# Designing a nanobody against a hydrogenase maturation protease

Target, a bacterial hydrogenase maturation protease: MTSNATPFTVQLRSDGYLVLPVSLAQRFFPADTLLAMPRGNELWLLPTRGPGGGGLLLKQRNPAGDRSVLVREVLHDDGPTGDLPAFWDDERGALRVALVPASSMTTQMTTHSFTDIS

Starting nanobody, numbered sequentially like the target: QVQLQESGGGLVQPGGSLRLSCAASGSIFSISVMGWYRQAPGKQRELVAAIVTSGSAYYADSVKGRFTISRDNAKNTVYLQMNSLKPEDTAVYYCTANFRGDLENYWGQGTQVTVSS

Modelled complex:
């Protein structure tokens, strides 16, 4: 685990697009391409050298410059959506996104993440 | 612009439990993720757990099933419930917070957790 891992927030939309804030995309995916690999309860995003190097293309999706990438084919159709925590793994060269369903908040009742961890 | 204050550390026997708290103050409206790092003597900091505003959470493999992160958005406070503590959990635990899209995060001063017979 890297000592400089900063937790971030990314958004997985219900239409299968992963949305990265512009700053994360520019910092970690400067060639606007990546490989997306499911690993357990995570999605690993590895930067690639550009369109000729394979991988998925990041597209600008709003005036702020946020990027999006379609990850539906590597994810379960019924997986979690919404804001998800992520962090950069220096050792592995990947942005790691947690794909765990939203856990109970103090104002909401849900038991799924409570019972799935053990 | 954001201040983080940890509490709840201490000395506990193996198998025991502690609950850490971290209160955020200042310009906190846009905090999108909070979390806990730990650093043992002579080691680098490692991410232990993180939680976004909606309640989705990450846990390091070494603490899954034993630690639970939660947040009270009304109080801008994050908690780390630590059960079944082991000597290797001994470390200074730091609260951290970040705004959406920022590459730099805020840090608390740390609270010591010591698990020892």

All structures and outcomes here are computed predictions, and none has been tested experimentally.

## Step 1: Y58F

The nanobody's Tyr58, in CDR2, rests against target Pro85 and Phe87. What happens without its hydroxyl?

Result: Y58F underperforms the starting sequence in silico and is dropped. The pose shifts, and Phe58 also reaches target Glu42, Arg96 and Ala98. A purely nonpolar ring may suit those charged neighbours poorly.

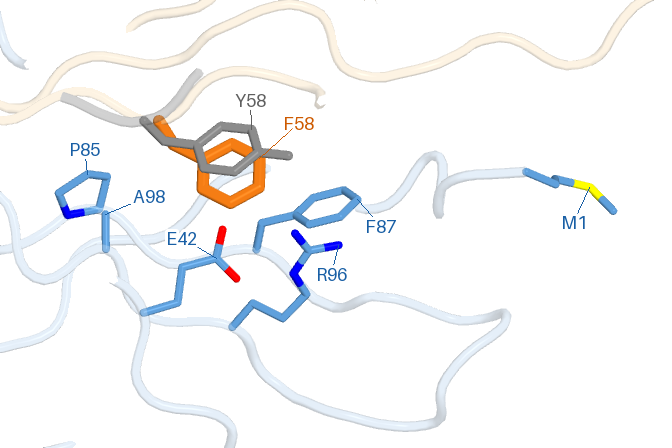
Y58F near target Glu42, Pro85, Phe87 and Arg96, with the old side chain gray, the new one orange and target residues blue. Only one of the repeated predictions is pictured each time, with dashes for its possible hydrogen bonds; a bond that most other predictions lack is treated as absent in the text.

## Step 2: R100Y

Arg100 in CDR3 touches target Pro21 and forms a salt bridge with target Asp83. How does tyrosine compare?

Result: R100Y outperforms in silico and becomes the parent sequence, the best so far, on which new substitutions are made. Tyr100 loses the salt bridge but contacts both Thr9 and Pro21 of the target, suggesting that ring packing is worth more here than charge.

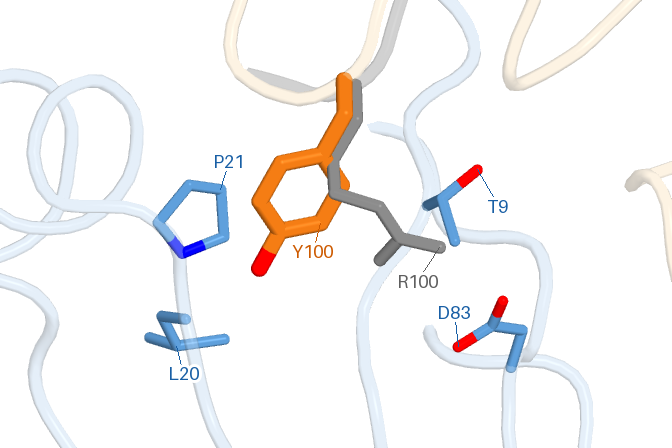
R100Y with target Thr9, Pro21 and Asp83.

## Step 3: Y100Q

Can glutamine take over from Tyr100 against target Thr9 and Pro21?

Result: It underperforms the parent sequence by a wide margin in silico, so tyrosine stays. Gln100 makes no lasting target contact, probably because its flexible, polar side chain offers little packing surface.

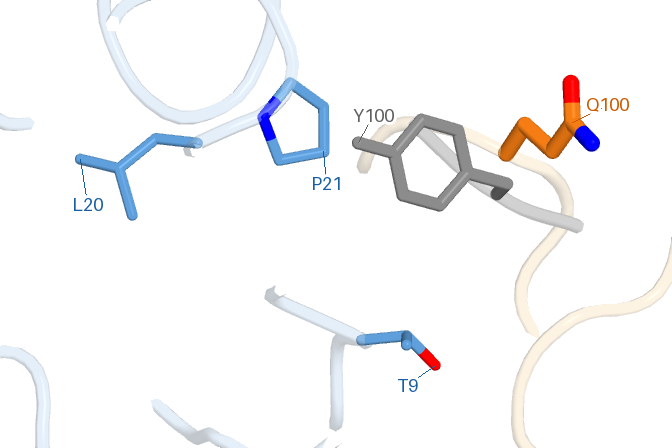
Y100Q with target Thr9, Leu20 and Pro21.

## Step 4: A57S

Ala57 in CDR2 only grazes target Pro85, Ala98 and Val100. What does adding a hydroxyl do?

Result: The serine variant outperforms the parent sequence in silico and replaces it. Ser57 makes the same faint contacts, which leave the gain unexplained.

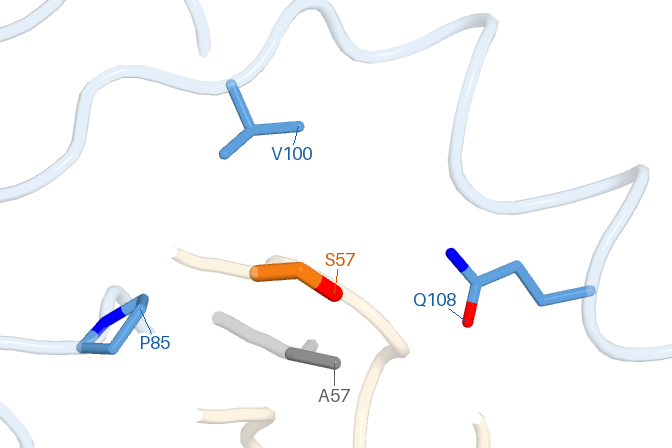
A57S with target Pro85, Val100 and Gln108.

## Step 5: S56A

Ser56 in CDR2 lies against target Leu84. Does its hydroxyl matter?

Result: The two sequences perform about equally in silico, and serine is retained. Ala56 still touches target Leu84, so either small side chain seems adequate.

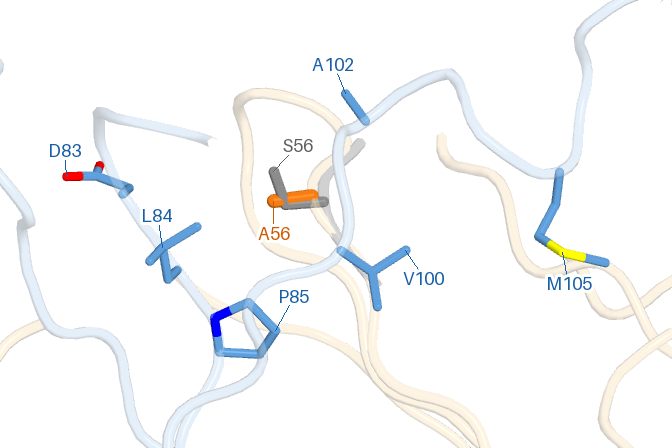
S56A with target Asp83, Leu84 and Pro85.

## Step 6: Y58W

Tyr58 now contacts target Pro85, Phe87 and Ala98. How does the larger tryptophan fare?

Result: In silico, Y58W outperforms the parent sequence and is carried forward. Trp58 keeps those contacts, adds target Thr2 and hydrogen-bonds to target Glu42. The pose shifts: nanobody Gln44 and Arg45 gain hydrogen bonds to target Ser3 and Asn4, while nanobody Tyr37 and Asn105 lose theirs to target Thr6. A broad ring with a hydrogen-bond donor appears to suit this partly polar patch.

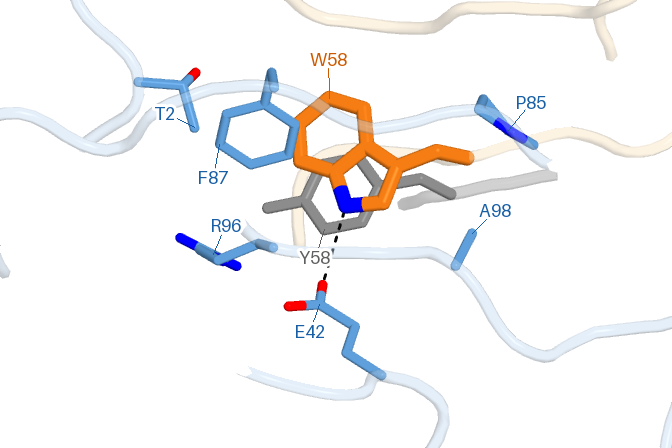
Y58W with target Thr2, Glu42, Pro85, Phe87 and Ala98.

## Step 7: G55V

Gly55 in CDR2 brushes target Ala102. What follows from putting valine there?

Result: G55V underperforms severely in silico and is discarded. No reliable binding pose emerges. A branched side chain may crowd the site or disfavor a backbone shape that glycine allows.

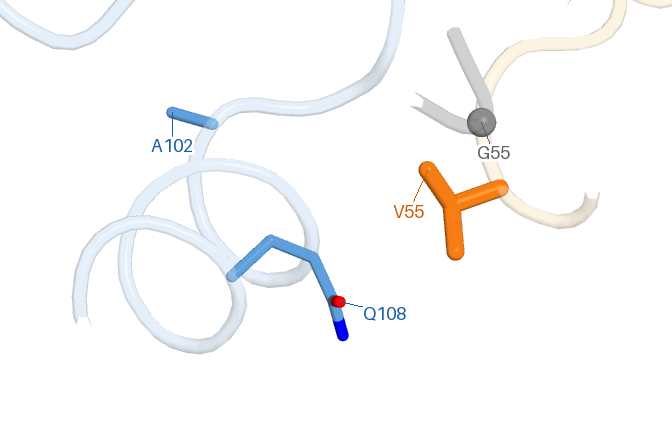
G55V with target Ala102 and Gln108.

## Step 8: S32T

Ser32 in CDR1 hydrogen-bonds to target Thr9 through both backbone and side chain. Is threonine equivalent?

Result: Threonine underperforms in silico, leaving serine in place. Thr32 touches target Thr9 and keeps the side-chain bond but loses the backbone one, perhaps because its methyl disturbs the close approach.

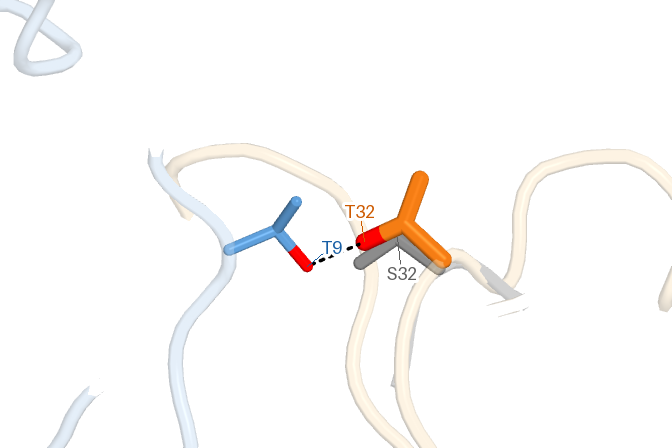
S32T with target Thr9.

## Step 9: S32A

What if alanine replaces Ser32, with its two hydrogen bonds to target Thr9?

Result: S32A is rejected, since it greatly underperforms in silico. Only the backbone bond survives. Nanobody Tyr37 regains its bond to target Thr6, but nanobody Leu103 loses contact with target Leu24. The hydroxyl probably helps anchor CDR1.

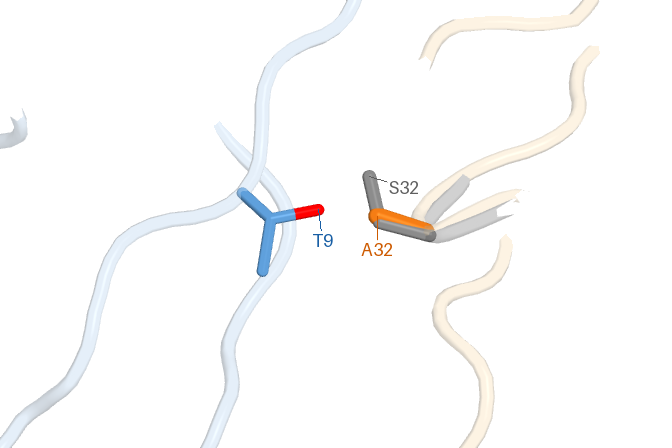
S32A with target Thr9.

## Step 10: A50G

Ala50 in CDR2 lightly touches target Pro7 and Pro85. What is the effect of removing its methyl?

Result: The variant heavily underperforms in silico, and alanine remains. The complex cannot be modelled with confidence. Such light contacts hardly explain this, though glycine might loosen the nanobody's own structure.

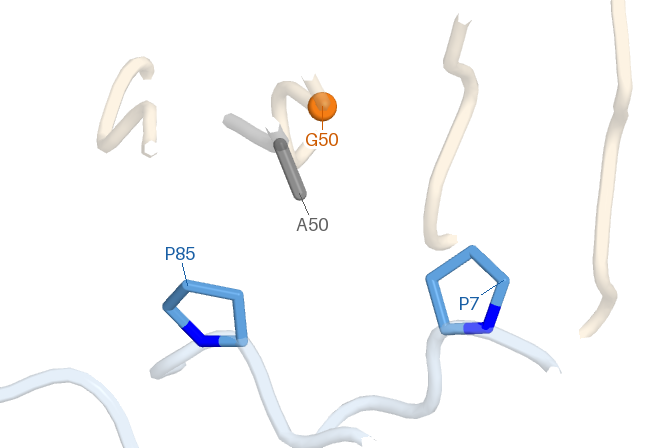
A50G with target Pro7 and Pro85.

## Step 11: S32I

How does nonpolar isoleucine compare with Ser32, the hydrogen-bonding partner of target Thr9?

Result: The parent sequence far outperforms it in silico and stands. Ile32 touches target Thr9 but forms neither bond. Nanobody Val33 also loses target Phe8, and nanobody Tyr37 loses its contact with target Asn4 and its bond to target Ala5. Packing apparently cannot replace serine's bonds.

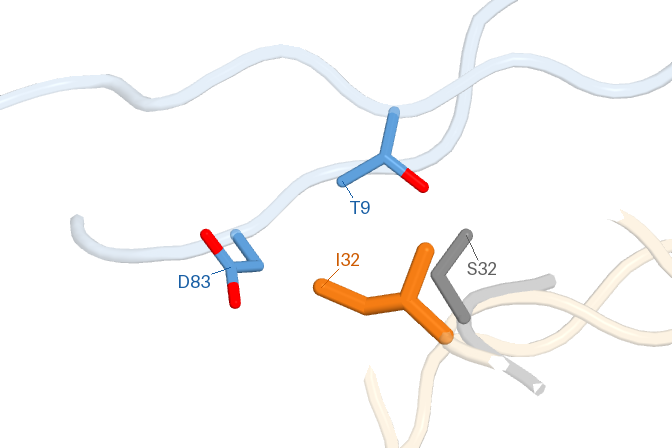
S32I with target Thr9 and Asp83.

## Step 12: V52T

Val52 in CDR2 sits against target Thr9, Asp83, Leu84 and Pro85. What changes with threonine, similar in shape but polar?

Result: V52T roughly matches the parent sequence in silico and is not adopted. Thr52 loses target Thr9 but hydrogen-bonds to the target's Asp83 backbone, while nanobody Ser32 and Asn105 gain packing against target Thr9 and Pro7, respectively. These changes may cancel out.

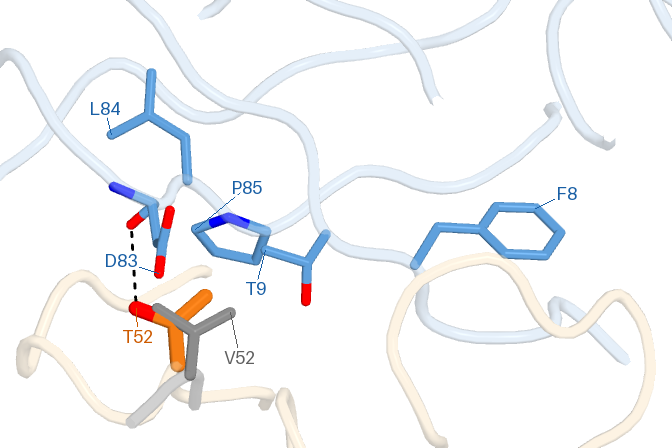
V52T with target Thr9, Asp83, Leu84 and Pro85.

## Step 13: W58N

Trp58 covers target Thr2, Pro85, Phe87 and Ala98 and bonds to target Glu42. Can asparagine serve instead?

Result: Asparagine underperforms drastically in silico, so tryptophan is kept. Asn58 touches only target Phe87 and Ala98, and the bonds from nanobody Gln44 and Arg45 disappear. A donor without a large ring seems insufficient.

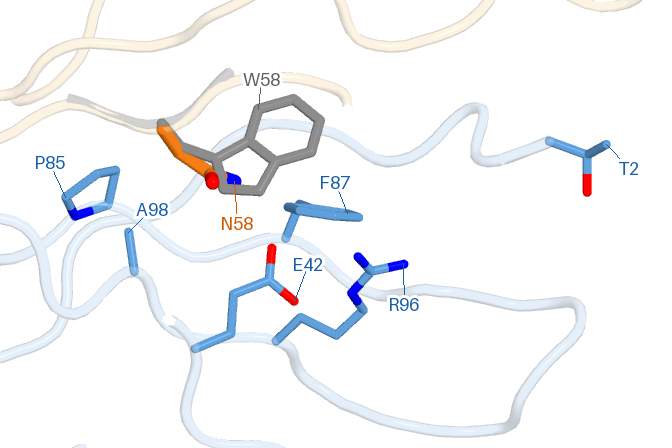
W58N with target Thr2, Glu42, Pro85 and Phe87.

## Step 14: V33E

Val33 in CDR1 nestles against target Pro7 and Phe8. How does glutamate do there?

Result: With a large underperformance in silico, V33E is set aside. It yields no dependable pose, plausibly because burying a charge against nonpolar residues is costly.

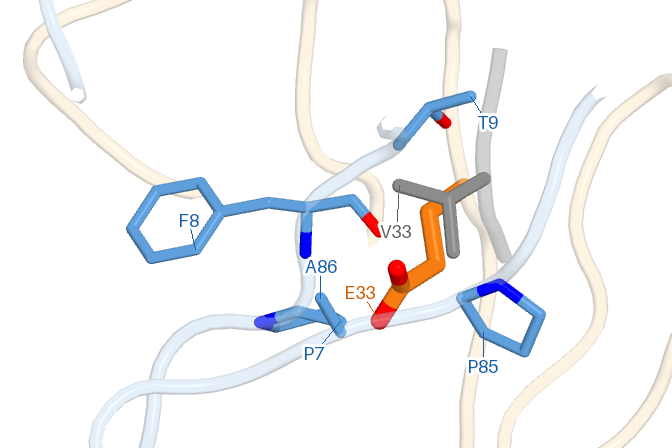
V33E, laid onto the parent sequence's pose, with target Pro7, Phe8 and Pro85.

## Step 15: V33L

What about leucine in place of Val33, beside target Pro7 and Phe8?

Result: It neither outperforms nor underperforms appreciably in silico, and valine stays. Leu33 holds both contacts and adds target Pro85, suggesting room for a slightly longer aliphatic side chain.

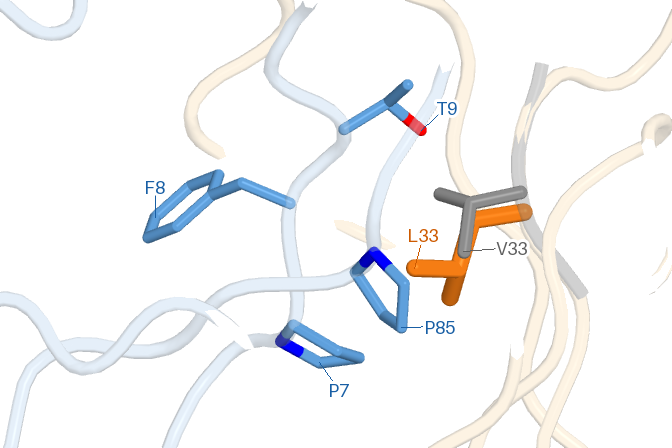
V33L with target Pro7, Phe8 and Pro85.

## Step 16: V33F

Val33 meets target Pro7 and Phe8 with a compact side chain. How does phenylalanine compare?

Result: V33F strongly underperforms in silico and goes no further. The pose moves, and Phe33 touches only target Pro7. Nanobody Tyr37 loses packing against target Asn4 and Ala5, and nanobody Gln44 loses its bond to target Ser3. The ring is probably too bulky.

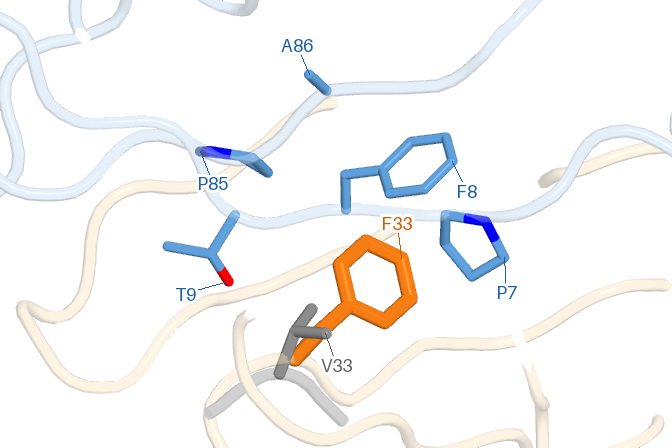
V33F with target Pro7, Phe8 and Pro85.

## Step 17: Y100H

Tyr100 spans target Thr9 and Pro21. What does histidine, another aromatic residue, do?

Result: Tyrosine far outperforms histidine in silico and is retained. His100 reaches only target Pro21, so its smaller, more polar ring seems unable to cover both residues.

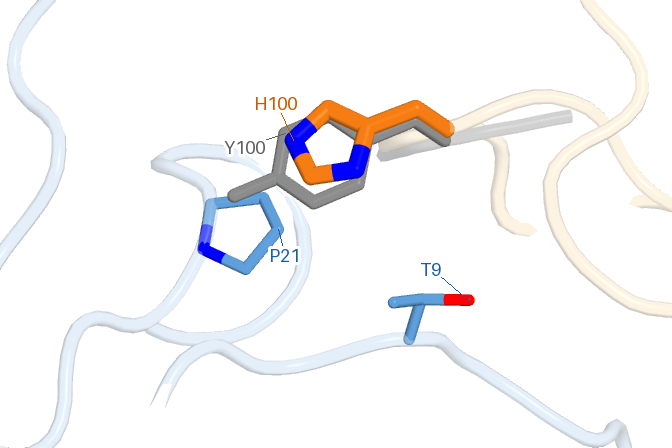
Y100H with target Thr9 and Pro21.

## Step 18: S32Q

Can glutamine, longer but also polar, stand in for Ser32 in bonding to target Thr9?

Result: The substitution underperforms by far in silico and is dropped. Gln32 merely skims target Thr9 and Asp83. Nanobody Tyr37 and Asn98 gain contacts with target Thr6, but nanobody Tyr37, Gln44 and Arg45 lose interactions with target Ser3 and Asn4. The polar group probably needs to be on a short side chain.

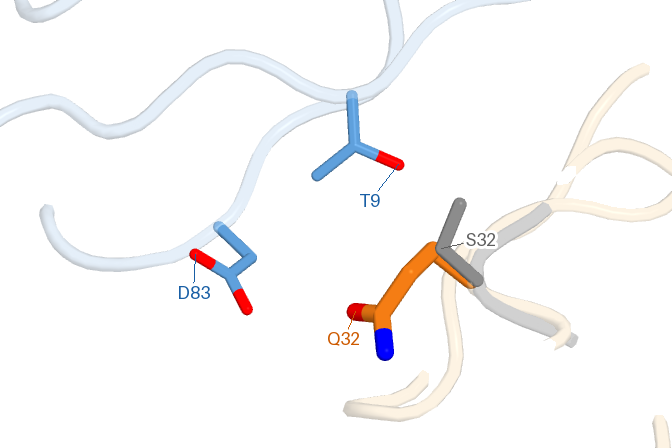
S32Q with target Thr9 and Asp83.

## Step 19: G55A

Gly55 makes only glancing contact with target Ala102. What does a single methyl change?

Result: Alanine underperforms in silico, so glycine remains. The faint contact persists and does not explain the loss. Together with valine's larger penalty, this suggests a preference for glycine's small size or backbone freedom.

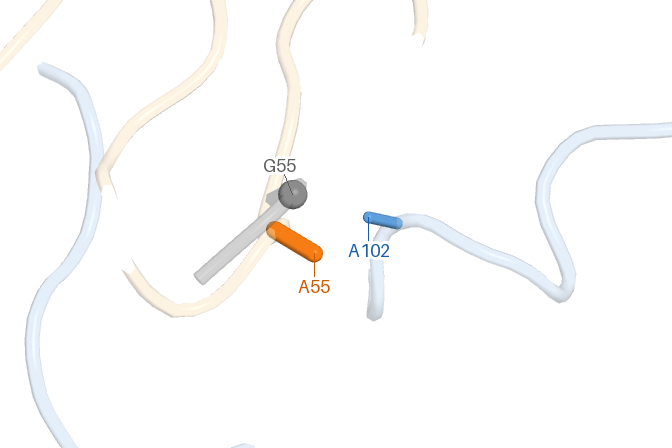
G55A with target Ala102.

## What the predictions favor

The best design combines R100Y+A57S+Y58W. It far outperforms the starting nanobody in silico, with a confidently predicted interface.

Final sequence: QVQLQESGGGLVQPGGSLRLSCAASGSIFSISVMGWYRQAPGKQRELVAAIVTSGSSWYADSVKGRFTISRDNAKNTVYLQMNSLKPEDTAVYYCTANFYGDLENYWGQGTQVTVSS

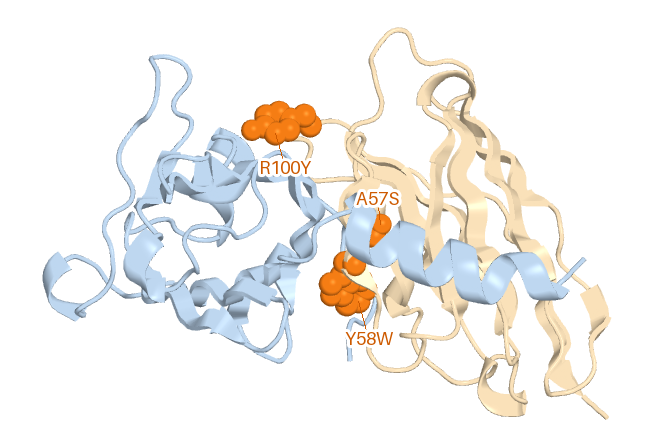
The final complex, with the target pale blue, the nanobody pale orange and the side chains that differ from the start as orange spheres.

Along the target's Pro7 to Thr9 stretch, the predictions favor serine at nanobody position 32 for its paired hydrogen bonds, valine or leucine at 33, and tyrosine at 100 to span target Thr9 and Pro21.

Around target Asp83 to Phe87, they favor tryptophan at 58, which combines broad packing with a bond to target Glu42. Nanobody position 52 accepts valine or threonine, and 56 serine or alanine. Ala50, Gly55 and Ser57 of the nanobody are preferred despite minimal contact.

Untested positions also carry the modelled interface. Framework Tyr37, Gln44, Arg45 and Leu47 hold target Thr2 to Ala5. In CDR3, Asn98 and Gly101 hydrogen-bond to target Pro7 and Ser23, and Leu103 lies against target Phe8, Ser23, Leu24 and Arg27.

In the nanobody, the predictions argue against replacing Ser32, putting glutamate or a bulky ring at 33, shrinking the aromatics at 58 and 100, removing the methyl at 50, or adding a side chain at 55.